The target is acylphosphatase from Methanofollis.

Target sequence: MTGVHRIEMGVNGRVQGVGYRSFVAGCAARTGVSGYVRNLPDGTVEIVAEGDAADLATFLDAVEAQDEPVISVEGITISLTEPTGEFTGFDARFGDRKEEIFKRSMLALDLMKEVLKTEENLLAEQKKTNKLLEEILKIRQQ

Starting nanobody, numbered sequentially along the chain: QVQLQESGGGLVQAGGSLRLSCAASGNDRPIRVMGWYRQAPGKEREFVAAITGDGITFYADSVKGRFTISRDNAKNTVYLQMNSLKPEDTAVYYCASANRKYWGQGTQVTVSS

Predicted structure:
């Protein structure tokens, strides 16, 4: 197929249970590439995409999700393969409902850990501030 | 701030060659996919070529076989080797990230018959 390319991608990071497949489908819609995205049992995401060179280049850059607050792509492996023409659109393949709920639960735990760490840091800073205010008050009692 | 700076443009006879360079600076993370676009007078910008950090390349059909994109990640620089130039290749060539968020100022390439 002239002008059509195919890429197969493995994506690792915080990419399951965080809305990444829907994000990837949005990227595909904007670029007009065809293919699919799905979660793999090892925690990675598989993406297969077909399209012209410009669309695939734009798509590949977009799926890194650099501006997303929860999605964190840590690495992408890429293979260039022969196009098959098998896709009529872009399919976000969602797995078993129990898998989806589990991934969301793991995300909630991770985010709660981040919030708790932030609260610990804020508490430490408040203690430093209170100490400085106490020292200032002692000086003023002179 | 991310900055892209093109160089290497100029005037060349049909059938000749030029090598464009694009140096990136100010980026906190490597720009994963970098590319070249061009704009001839009175026309819209069009895709020319792109390269990933892993070295996978994409070309517009009009330049395939004549142009070669390459990348030096250590220098944060992308290159476009343009061979067998035609008058139709005359344009301002822009370096850009593939998401089109970052653009260079452009470098003029003029191919005389």

All structures and binding outcomes here are computed rather than measured.

Round 1. Would F58T, in CDR2, be likely to compromise the binder's hold on the target?

Prediction: Yes, severely. Binder F58 rests against the target's I7, A53, L56 and A57, and with threonine the complex can no longer be modelled reliably. A short, polar side chain probably cannot cover this hydrophobic patch. The starting design remains the parent.

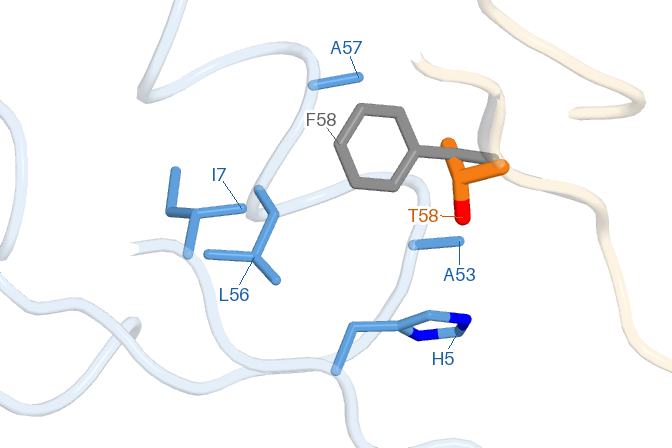
F58T laid onto the parent's pose near target H5, I7, A53, L56 and A57, with the old side chain gray, the new one orange and target residues blue. Here and below, any dashes link polar atoms that lie close in one sampled model; the text follows the consensus of the predictions, so the two can differ.

Round 2. Would the CDR1 variant R32Y hurt the binder's grip?

Prediction: No, it would improve it. Arginine forms a salt bridge with target E64. Tyrosine gives that up but still lies against E64 and also reaches target I76 and I78. Although binder T52 loses target L60 and binder F58 loses target A57, covering nonpolar surface with a ring appears to be worth more. R32Y joins the parent.

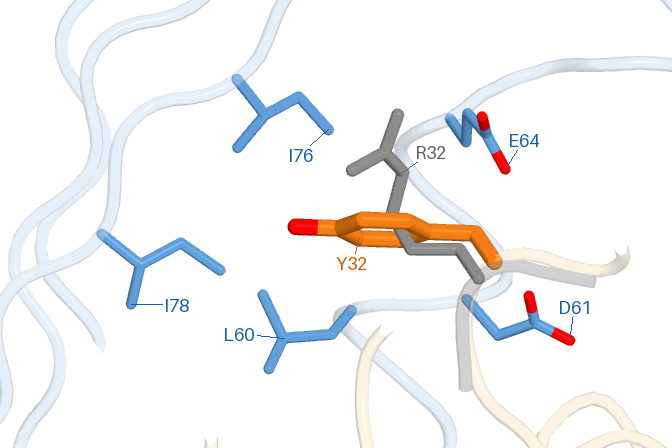
R32Y with target L60, D61, E64, I76 and I78.

Round 3. What happens to binding with R100H, in CDR3?

Prediction: It improves greatly. Both arginine and histidine only graze target T58, so the local contacts do not explain the gain. Elsewhere, binder P30 acquires a backbone hydrogen bond to target Q66, which may reflect a better seating of the loops. R100H is carried forward alongside R32Y.

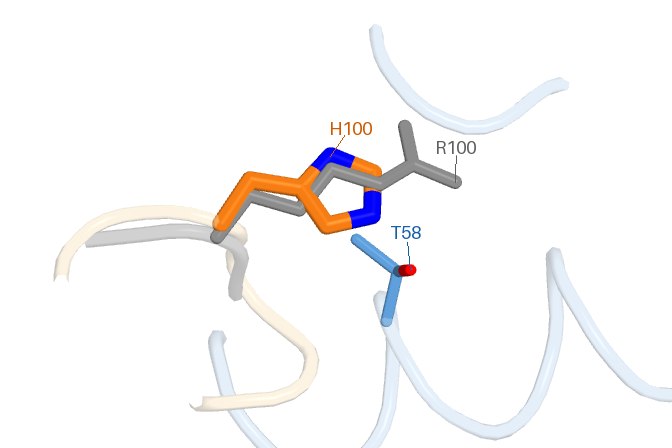
R100H with target T58.

Round 4. Is R29H+F58M, spanning CDR1 and CDR2, a good or a bad idea for binding?

Prediction: A bad idea; binding drops. Binder position 29 just brushes target Q66 with either residue. In the current parent, F58 meets target I7, A53, L60 and L80, whereas methionine meets L56, A57 and L60, and the bond from binder P30 to target Q66 disappears. A flexible chain may fill the patch less well than a ring, but the two mutations cannot be judged separately. The parent stands.

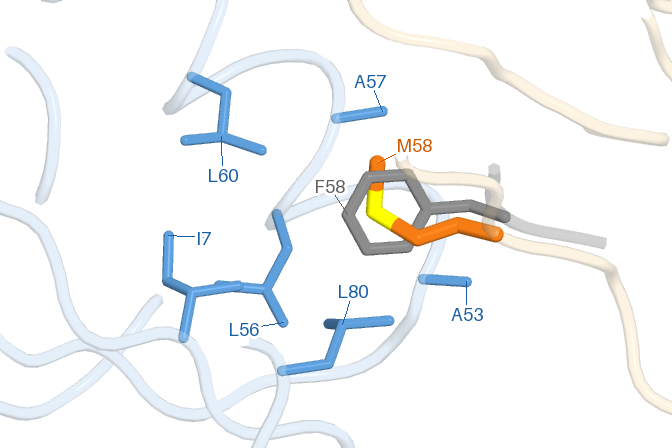
F58M with target I7, A53, L56, A57, L60 and L80.

Round 5. Is R29F+A98G, in CDR1 and CDR3, likely to loosen the binder's hold?

Prediction: Yes, drastically. The variant has no dependable modelled pose. In the parent, R29 hardly meets target Q66, while A98 sits against target A57 and D61 and makes backbone hydrogen bonds to T58 and D61. Glycine removes a methyl group and may make the loop too flexible, though R29F could also be responsible. Neither is kept.

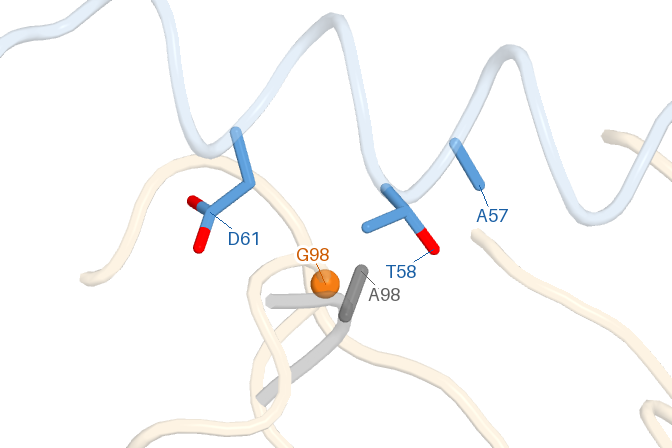
A98G with target A57, T58 and D61.

Round 6. Would I56W, in CDR2, hurt the binder's grip?

Prediction: Yes, it would weaken binding. Isoleucine contacts target L80, and tryptophan contacts both I78 and L80. The added contact does not account for a decline; perhaps the bulky ring is awkward to accommodate against this strand. The parent keeps I56.

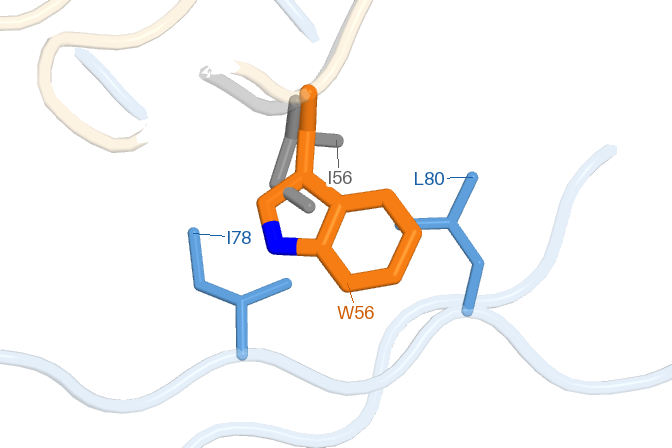
I56W with target I78 and L80.

Round 7. What becomes of binding with I31K, in CDR1?

Prediction: It gets much weaker. Isoleucine skims target D61, and lysine only skims E64 and Q66. The neighbours change more: binder Y32 trades target E64 and I76 for Q66, and binder P30 loses its hydrogen bond to Q66. I31 probably helps shape the loop that positions them, and it stays.

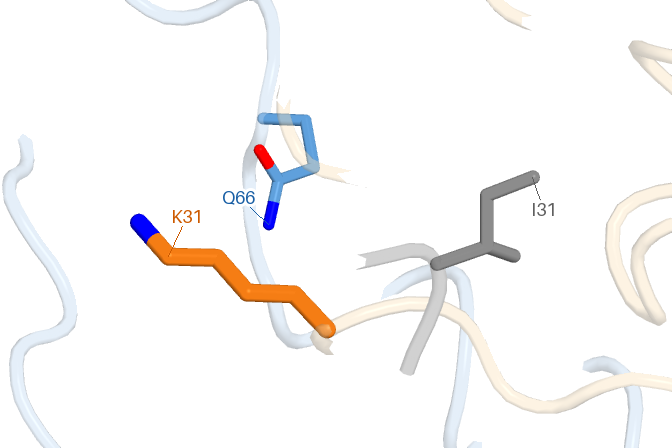
I31K near target Q66, with the old binder laid onto the new pose.

Round 8. Is Y32W, in CDR1, a good or a bad idea for binding?

Prediction: A bad idea; affinity falls. In this parent, tyrosine lies against target L60, E64 and I76. Tryptophan keeps E64 and I76 but exchanges L60 for I78, and binder P30 no longer bonds to target Q66. The larger ring may nudge the loop out of place. Y32 is retained.

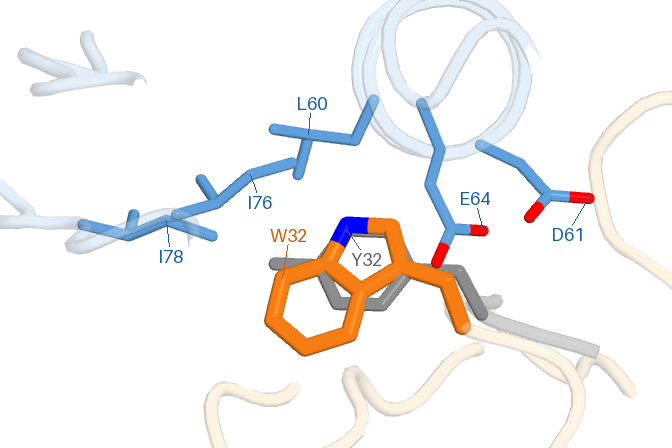
Y32W with target L60, D61, E64, I76 and I78.

Round 9. Would A98L, in CDR3, be likely to compromise the hold on the target?

Prediction: Yes, badly. Alanine's close fit to target A57 and D61, and its backbone bonds to T58 and D61, give way to glancing contact with T58 and D61. Binder V33 also loses target A57 and its backbone bond to D61, while binder N99 picks up target A62. Leucine seems too large to let the loops lie close to the helix, so the parent is unchanged.

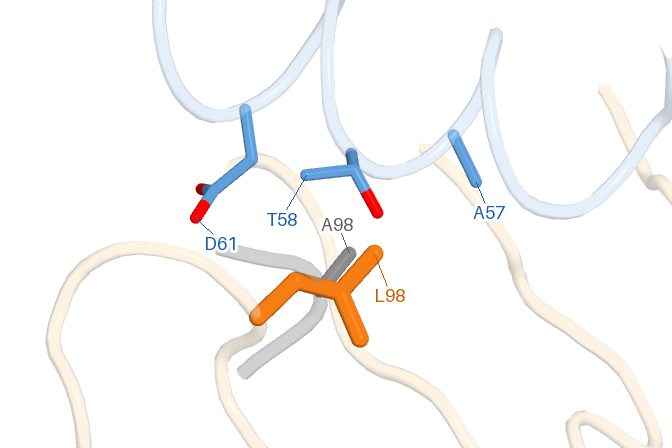
A98L with target A57, T58 and D61.

Round 10. Would the CDR2 variant F58Y hurt the binder's grip?

Prediction: Yes, it would weaken binding sharply. Phenylalanine nestles among target I7, A53, L60 and L80, but tyrosine yields no trustworthy pose. The only addition is a hydroxyl, which may be crowded or lack a hydrogen-bond partner among these nonpolar side chains. F58 stays.

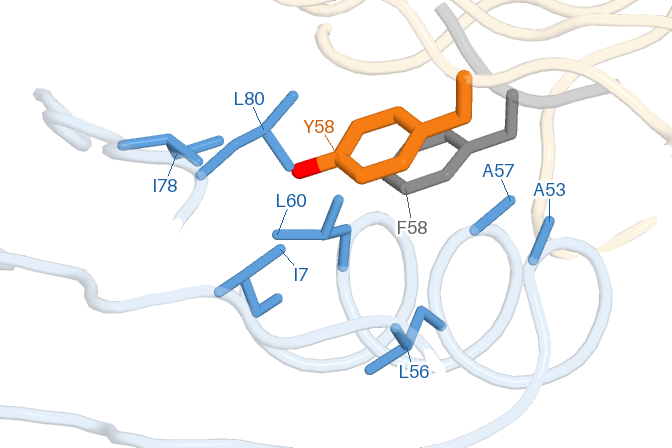
F58Y with target I7, A53, L56, A57, L60, I78 and L80.

Round 11. What happens to binding with N99L, in CDR3?

Prediction: It becomes far weaker. Leucine keeps asparagine's contact and backbone bond with target D61 and adds A62, and framework residue F47 gains target A57. However, CDR1 loses its links from P30 to target Q66, from Y32 to E64 and from V33 to A57. A bulky nonpolar group beside the D61 carboxylate may shift the whole binder. The mutation is dropped.

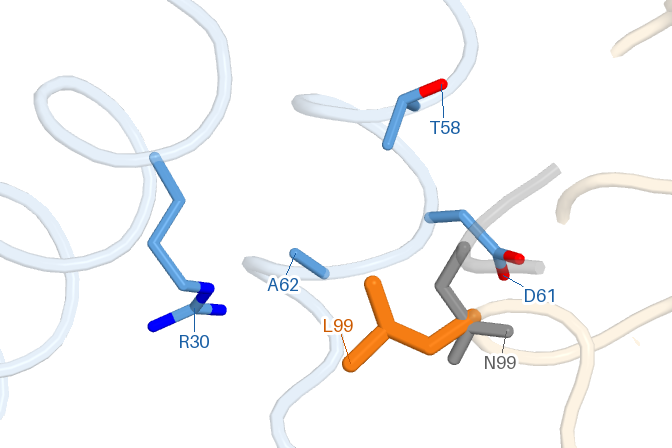
N99L with target R30, T58, D61 and A62.

Round 12. Is P30L+Y32K, both in CDR1, a good or a bad idea for binding?

Prediction: A bad idea; binding drops steeply. Proline's backbone bond to target Q66 fades to a light touch with leucine. Lysine keeps only target E64 of tyrosine's partners, giving up L60 and I76, and binder V33 and A98 both lose backbone bonds to target D61. Losing either the ring or proline's rigidity could be the cause. The parent stands.

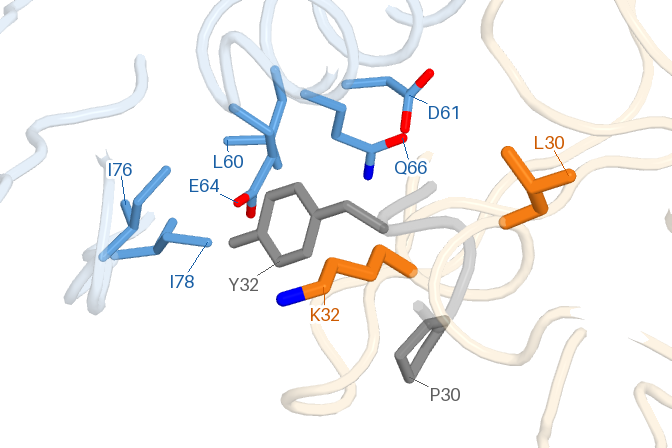
P30L+Y32K with target L60, D61, E64, Q66, I76 and I78.

Round 13. Is H100T, in CDR3, likely to loosen the binder's hold?

Prediction: Yes, by a wide margin. Histidine has only marginal contact with target T58, and threonine has no consistent partner. The backbone bonds from binder P30 to target Q66 and from binder V33 to target D61 both vanish. Since histidine also does better than arginine, it may support the loop arrangement indirectly. H100 is retained.

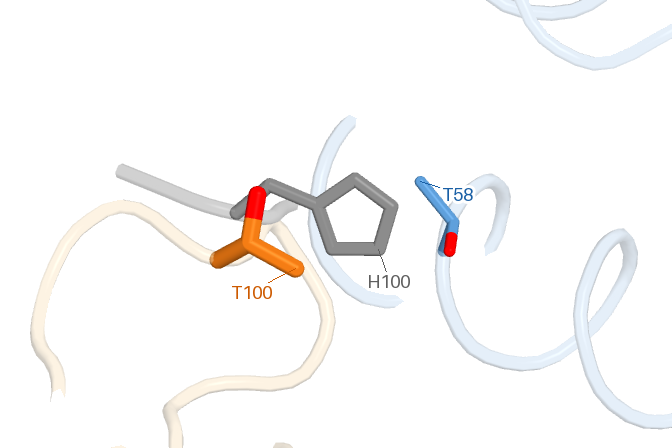
H100T with target T58.

Round 14. Would the CDR3 variant A98T hurt the binder's grip?

Prediction: Yes, it would weaken binding greatly. Threonine keeps the backbone bond to target D61 but loses the one to T58, and leans on Q66 instead of A57 and D61. Binder F47 gains target A57, while V33 loses A57 and its bond to D61, and P30 loses its bond to Q66. Even a small branched side chain appears to displace the binder. A98 stays.

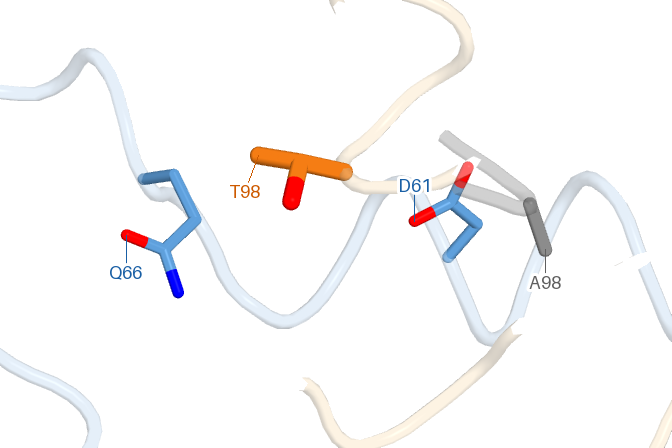
A98T near target D61 and Q66, with the old binder laid onto the new pose.

Round 15. What becomes of binding with N99G, in CDR3?

Prediction: It gets much weaker. Glycine preserves the backbone bond to target D61 but has no side chain to rest against it. Binder F47 and K101 gain contact with target A57 and D67 respectively, yet P30 and V33 lose their backbone bonds to target Q66 and D61. Together with the leucine result, this suggests a need for a compact polar side chain. The parent is unchanged.

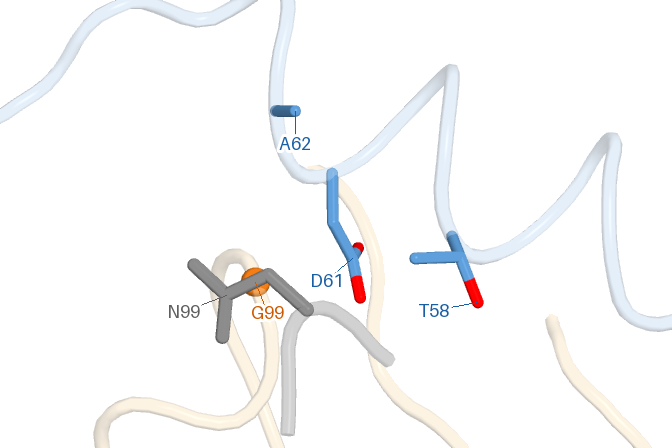
N99G with target T58, D61 and A62.

Round 16. Is I56A+S97Q, in CDR2 and CDR3, a good or a bad idea for binding?

Prediction: Neither, really; binding holds about steady. Alanine gives up isoleucine's contact with target L80. Glutamine lies against target D61 and hydrogen-bonds to it, where serine only brushed it, but binder A98 loses its own contact and backbone bond with D61. Gains and losses may cancel, or each may be minor. The pair is not adopted.

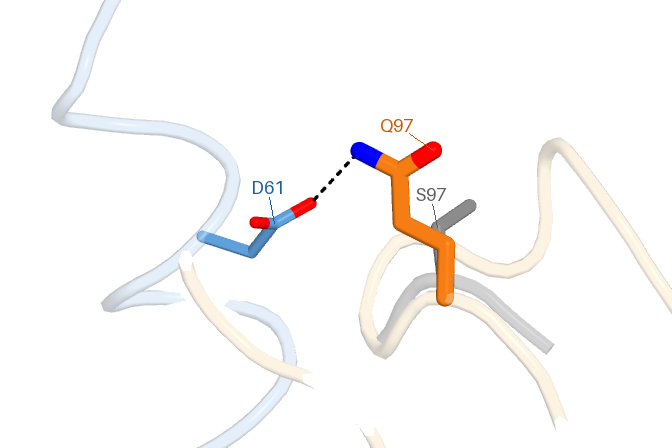
S97Q with target D61.

Round 17. Would D54E+N99S, in CDR2 and CDR3, be likely to compromise the binder's hold?

Prediction: Unlikely; the hold would probably tighten. Binder D54 only grazes target I76 and I78, while the longer glutamate settles against I78. Serine keeps asparagine's contact and backbone bond with target D61 and adds a further hydrogen bond, an apt role for a hydroxyl beside a carboxylate. Binder F58 also gains target L56. Either mutation could supply the benefit, and both join the parent.

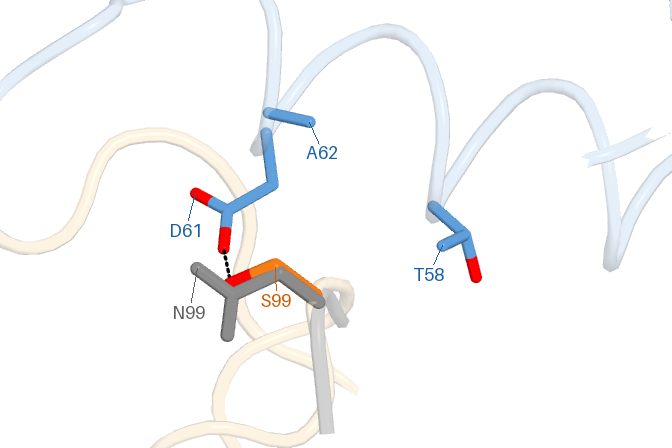
N99S with target T58, D61 and A62.

Round 18. Would the CDR3 variant S99T hurt the binder's grip?

Prediction: No, binding should hold steady. Threonine preserves serine's contact and hydrogen bonding with target D61 and also meets A62. The shared hydroxyl probably does the useful work, with the extra methyl merely tolerated. The parent keeps S99.

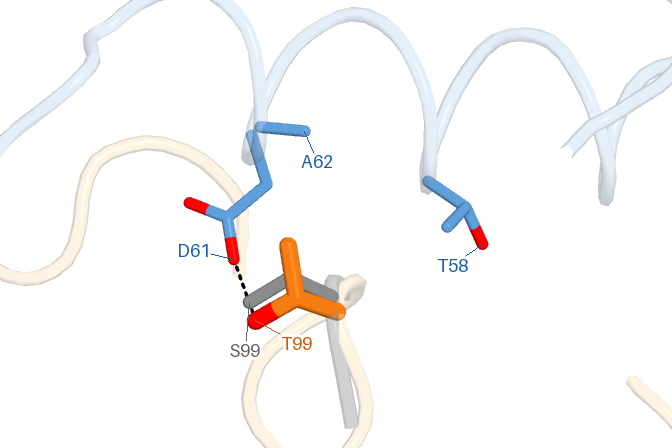
S99T with target T58, D61 and A62.

The best design overall is R32Y+D54E+N99S+R100H. It has a confidently modelled interface and is predicted to bind far better than the starting nanobody.

Final sequence: QVQLQESGGGLVQAGGSLRLSCAASGNDRPIYVMGWYRQAPGKEREFVAAITGEGITFYADSVKGRFTISRDNAKNTVYLQMNSLKPEDTAVYYCASASHKYWGQGTQVTVSS

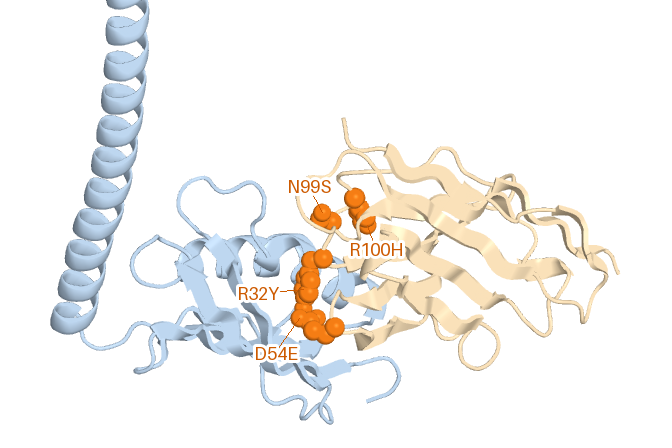
The whole final complex, with the target pale blue, the binder pale orange and the side chains that differ from the start as orange spheres.

The predictions favor a binder that covers the target's hydrophobic helix and strand surface while fitting closely around D61. Binder position 58 does best with phenylalanine, set among target I7, A53, L56, L60 and L80, and position 32 with tyrosine, against target L60, E64 and I76. Binder V33, F47, E54 and I56 extend this coverage, although they are less well tested individually.

At target D61, the predictions favor alanine at binder position 98 and a small hydroxyl-bearing residue, serine or threonine, at 99, with backbone hydrogen bonding from V33. Binder I31 and H100 are preferred despite little direct contact, possibly because they position the loops. At the rim, binder P30 hydrogen-bonds through its backbone to target Q66, and binder R29 and K101 form salt bridges with target E64 and D67.

The changes to avoid, by these predictions, are polar groups at binder position 58, extra bulk at 32, 56 or 98, lysine at 31, leucine or glycine at 99, and arginine or threonine at 100. Several variants predicted to be weaker gain new contacts while losing the backbone bonds to target D61 or Q66, so preserving the close fit appears to matter more than adding surface.